A binder for this site had to solve a problem of mixed chemistry: the target's helices present greasy side chains among lysines, arginines and acidic residues, so any surface covering them also had to accommodate charge. The target was a sensor of an ECF-type sigma factor from Bacteroidota. Nothing was measured at the bench; all structures and binding effects were computed.

Target sequence: MKKVFFGTALFLLTTFALQAQRDHLNTQKKERIEAYKIAFFTERLQLTPDESKAFWPLFNEFENEQDKLKEKYNLRGKKIELLSDEEVRDFIMKHLEMEREQVNLRRDYTMQFMEVLPIRKVALLQKTDTEFKKKLLQEMRKRRQQRGNN

Starting minibinder, 72 residues: DDDDDDDDDIKELAEYLYNITGNPTVVEAFLQFLNGPDPSEEEWDKYVDIILSNNLTYSELIELIIIFIFDD

Throughout, substituted residues belong to the binder, and their contact partners to the target.

The first round, Y58S, was predicted to diminish binding. At the start of binder helix 4, Tyr58 had lain among the target's Lys37, Phe59, Phe132, Lys133 and Leu136. Serine still hydrogen-bonded to Asp129 but no longer reached Phe59, Lys133 or Leu136, suggesting that the ring's bulk mattered.

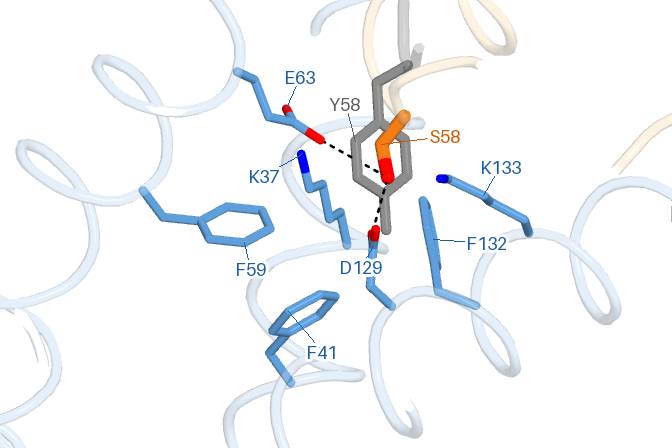
Y58S, with the old side chain gray, the new one orange, and target residues including Phe59, Asp129 and Phe132 blue. Dashes in these pictures mark polar contacts in a single prediction; the text goes by what most predictions agree on, which may be fewer bonds.

Round 2 combined F33E, F68Y and I69A, and predicted affinity was lower. Phe33 in helix 2 had rested against target Leu137 and Arg141, whereas glutamate found no lasting partner. Near the C-terminus, Tyr68 met Met140 and Ala69 fell short of Arg144. Lost nonpolar surface was a plausible cause.

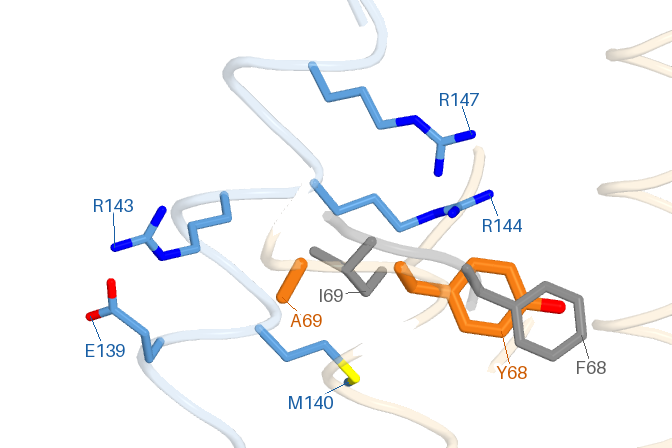
I69A and F68Y beside target Met140, Arg143 and Arg144.

P39L, in round 3, was predicted to boost binding. The loop proline had only grazed target Arg141, while leucine lay against it, probably exploiting the arginine's hydrocarbon stem. Arg141 also exchanged a salt bridge with binder Asp38 for a hydrogen bond to the backbone of binder Pro37. This design became the current lead.

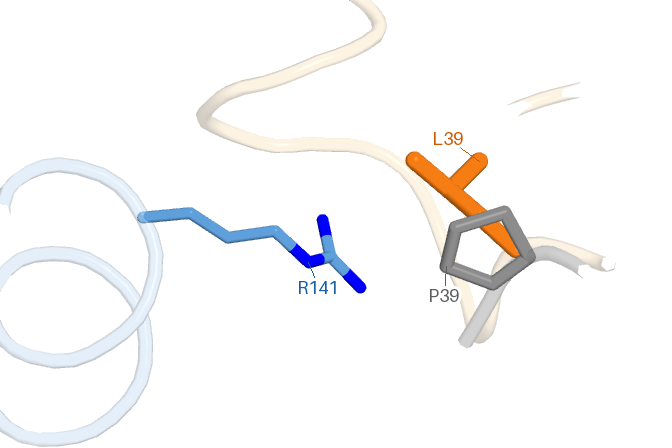
P39L beside target Arg141.

Round 4 brought N19K, W44Q and I66A, which the calculation favored. Lys19 in helix 1 kept the backbone hydrogen bond with target Gly77, and Gln44 in helix 3 retained Arg141 but left Gln138. In helix 4, Ala66 traded packing against Asn26 and Lys30 for a backbone hydrogen bond to Lys29. No single substitution could be credited, and all were carried into the current lead.

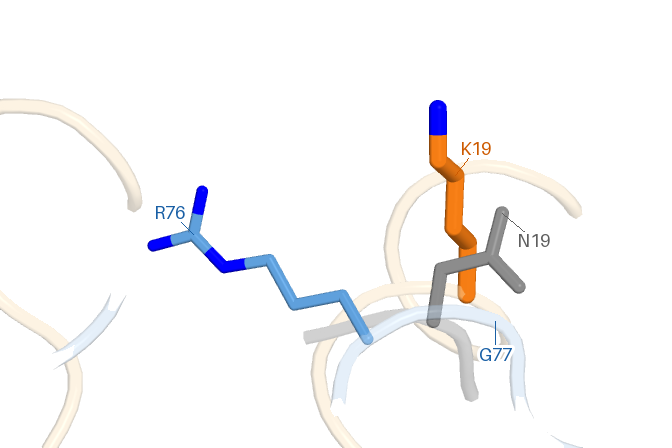
N19K near target Arg76 and Gly77.

With Y18L, L52P and F68Y in round 5, predicted binding was much weaker. Leu52 had covered target Lys133, Lys134 and Leu137; proline lost these contacts and may have distorted helix 3. Position 18 stayed peripheral, and Tyr68 kept phenylalanine's partners, making proline the likeliest cause.

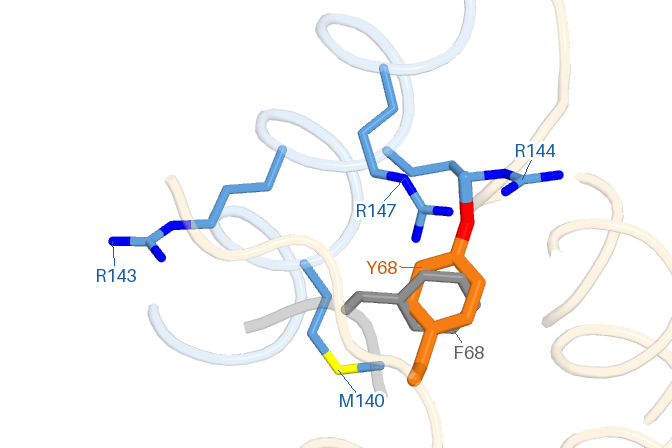
F68Y near target Met140 and Arg144.

The calculation disfavored round 6, comprising K19L, G36N and Y58S. Leu19 lost the backbone bond to target Gly77, while Asn36, in a loop, preserved the one to Arg141. Ser58 hydrogen-bonded to Glu63 but again gave up Phe59 and Lys133, echoing the first round.

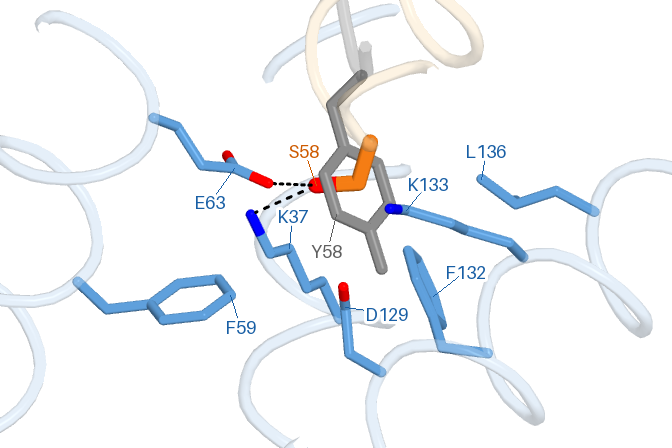
Y58S among target Lys37, Glu63 and Phe132.

In round 7, I65A lowered predicted affinity. Alanine in helix 4 still touched target Leu136 and Met140, as isoleucine had, but a methyl group presumably filled this hydrophobic space less completely.

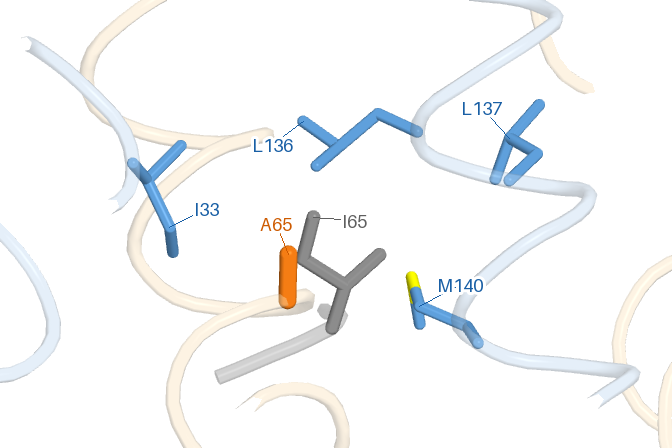
I65A facing target Leu136 and Met140.

L34W, I62Y and F68Y were together predicted to diminish binding in round 8. These larger side chains on helices 2 and 4 kept their partners. Trp34 added a backbone hydrogen bond to target Arg144, Tyr62 bonded to target Glu34, and Tyr68 reached Arg147, so their contacts did not explain the decline.

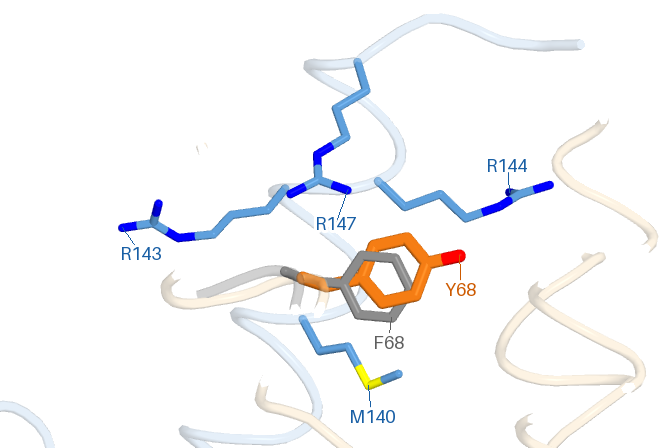
F68Y beside target Met140, Arg144 and Arg147.

Round 9 introduced F33L, I69F and F70S, and predicted binding was weaker. Leu33 retained target Leu137 and Arg141. In the binder's tail, Phe69 left Leu136, Glu139 and Met140 for Lys29 and Arg143, while Ser70 lost the ring's packing against Lys29, Arg32, Ile33 and Tyr36. The tail apparently bridged these target helices less well.

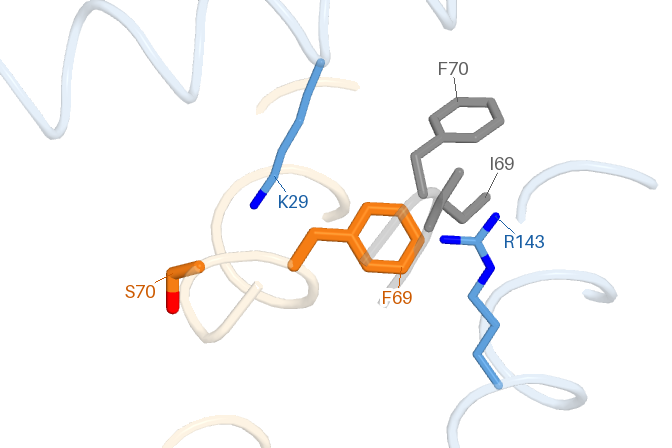
I69F and F70S near target Lys29 and Arg143, with the old binder laid onto the new pose.

I62V, in round 10, was disfavored by the calculation. Valine in helix 4 still met target Lys30 and Ile33, but nearby binder Tyr58 lost Phe59 and its hydrogen bond to Asp129. Even this small truncation may have unsettled neighboring packing.

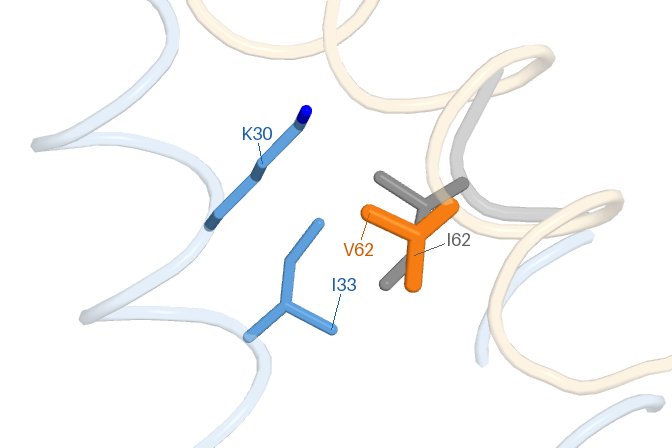
I62V against target Lys30 and Ile33.

Round 11 applied Y58S alone to the current lead, and predicted affinity fell. Serine hydrogen-bonded to target Lys37 and Glu63 but relinquished Phe59, Asp129 and Lys133. New polar bonds seemed a poor exchange for the aromatic ring.

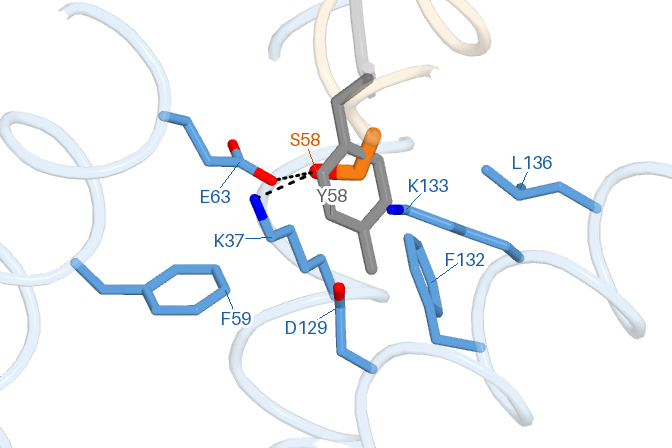
Y58S with target Lys37, Phe59, Glu63 and Asp129.

F33S, A66T and I69H, in round 12, were predicted to diminish binding sharply. Ser33 merely brushed target Arg141, where phenylalanine had also covered Leu137, Gln138 and Met140. His69 withdrew from Leu136, Glu139 and Met140, and Thr66 swapped the Lys29 bond for contact with Asn26. Uncovering the hydrophobic strip probably dominated.

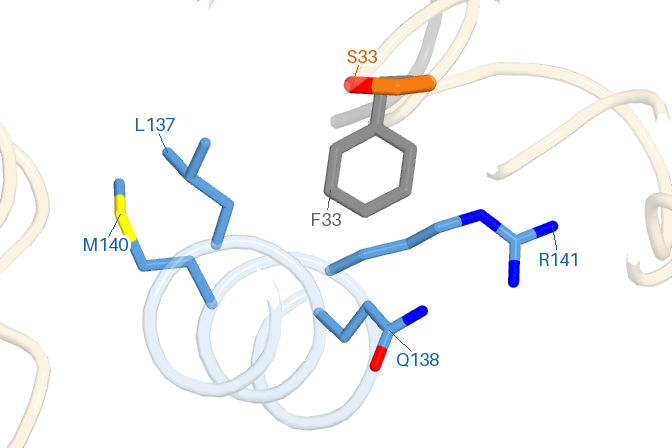
F33S opposite target Leu137, Gln138, Met140 and Arg141.

Round 13 joined I20E, L52Y and N55Y, and predicted affinity was far lower. Glu20 replaced packing against target Arg76 with a salt bridge, and Tyr52 kept Lys133 and Leu137. In the adjoining loop, Tyr55 left Lys70 for a patch including Phe91, His95 and Met98. The whole binder shifted, so these attractive contacts may have come at the expense of the original fit.

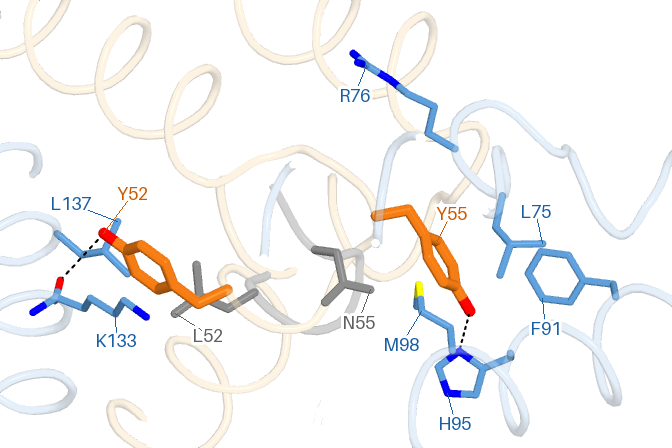
N55Y and L52Y with target Phe91, His95, Lys133 and Leu137, the old binder superimposed on the new pose.

I20K alone, in round 14, was strongly disfavored by the calculation. Isoleucine in helix 1 had leaned on target Arg76; lysine scarcely reached it, and binder Lys19 lost its backbone bond to Gly77. Charge repulsion was possible, but since glutamate had also appeared in a disfavored design, lost nonpolar packing was the simpler inference.

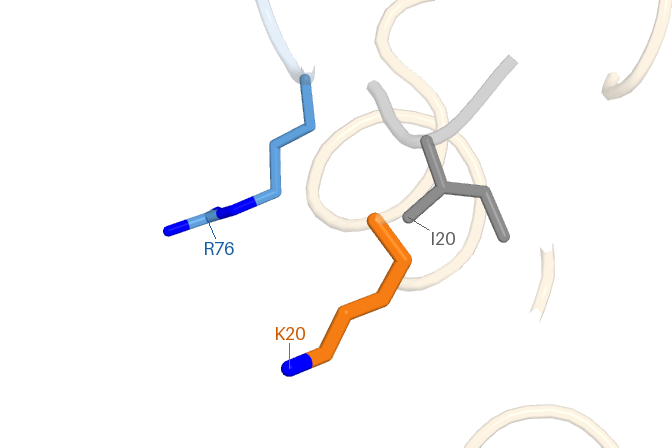
I20K beside target Arg76.

Predicted binding weakened with I10Y, L39W and V48Q in round 15. Position 10 in helix 1 stayed marginal, and Trp39 failed to reproduce leucine's fit against target Arg141. Gln48 in helix 3 kept valine's partners and bonded to the Lys134 backbone, but placed an amide beside Leu137. Either of the latter changes could have been costly.

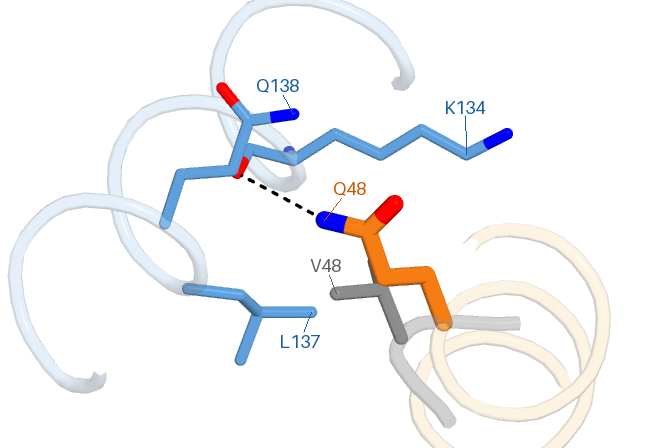
V48Q near target Lys134, Leu137 and Gln138.

F33L, in round 16, left predicted affinity essentially unchanged, and it was not adopted. Leucine lost target Gln138 but held Leu137, Met140 and Arg141. An aliphatic group apparently sufficed, which pointed to the tail substitutions as the trouble in round 9.

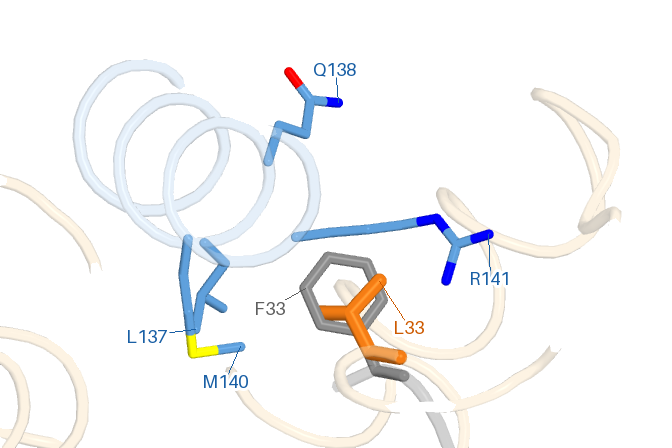
F33L against target Leu137, Met140 and Arg141.

Round 17, D7Q, made no appreciable difference to predicted binding, and the current lead stood. Neither side chain at this helix 1 position engaged the target consistently.

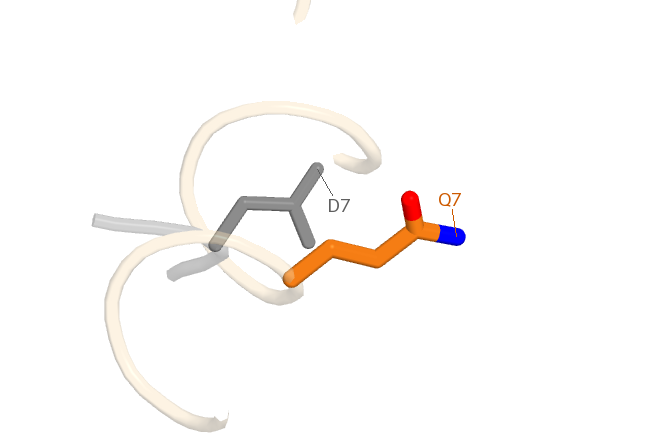
D7Q, with no target residue close enough to draw.

In round 18, I67E was predicted to diminish binding. Isoleucine in helix 4 had hardly met the target, whereas glutamate gained a salt bridge with Lys29 and a backbone hydrogen bond to Arg147. These contacts did not account for the result; perhaps isoleucine supported the binder's own fold.

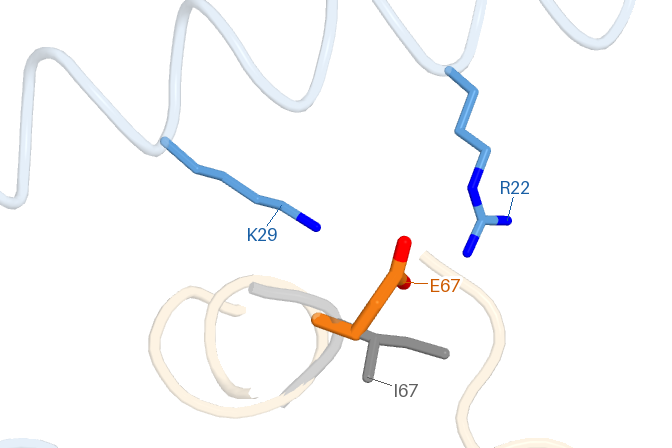
I67E near target Arg22 and Lys29.

I10L, K19L and F70D gave weaker predicted binding in round 19. Leu10 remained peripheral, and Leu19 touched target Gly77 without the backbone bond. Asp70 found no stable partner, although phenylalanine had lain along the basic Lys29 and Arg32, suggesting that complementary charge could not replace packing.

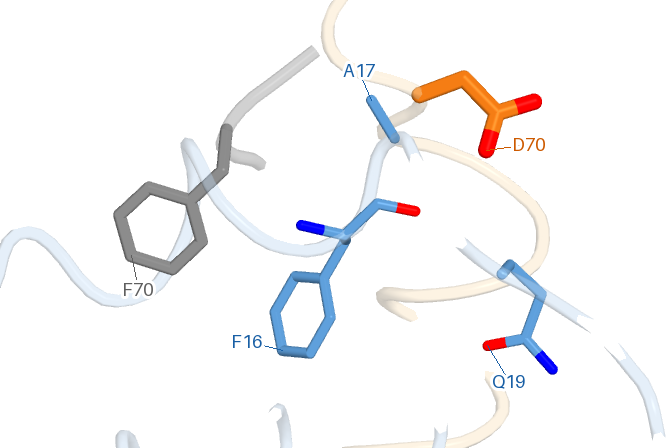
F70D with target Phe16, Ala17 and Gln19, the old binder overlaid on the new pose.

The best design was therefore that of round 4, carrying N19K, P39L, W44Q and I66A. Its predicted binding was much stronger than that of the starting design, and its interface was modelled with confidence.

Final sequence: DDDDDDDDDIKELAEYLYKITGNPTVVEAFLQFLNGPDLSEEEQDKYVDIILSNNLTYSELIELIAIFIFDD

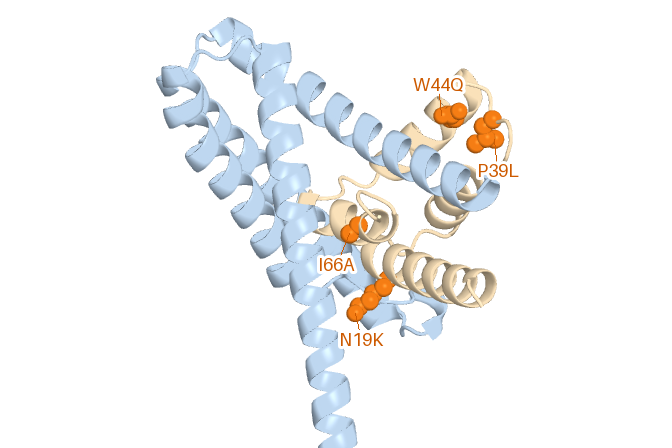
The final complex, with the target pale blue, the binder pale orange, and side chains differing from the start as orange spheres.

Overall, the predictions favored nonpolar cover over the target's Leu136, Leu137 and Met140 and along the stems of its basic residues. Single substitutions supported tyrosine at binder position 58, isoleucine at 20, 62 and 65, leucine at 39, and either phenylalanine or leucine at 33. Combined substitutions suggested, less firmly, keeping binder Leu52, Ile69 and Phe70 and the backbone bond from position 19 to target Gly77. The calculation generally disfavored trimming these side chains or making them polar, and also the design with proline in helix 3. Added salt bridges and hydrogen bonds were no reliable replacement for close hydrophobic packing.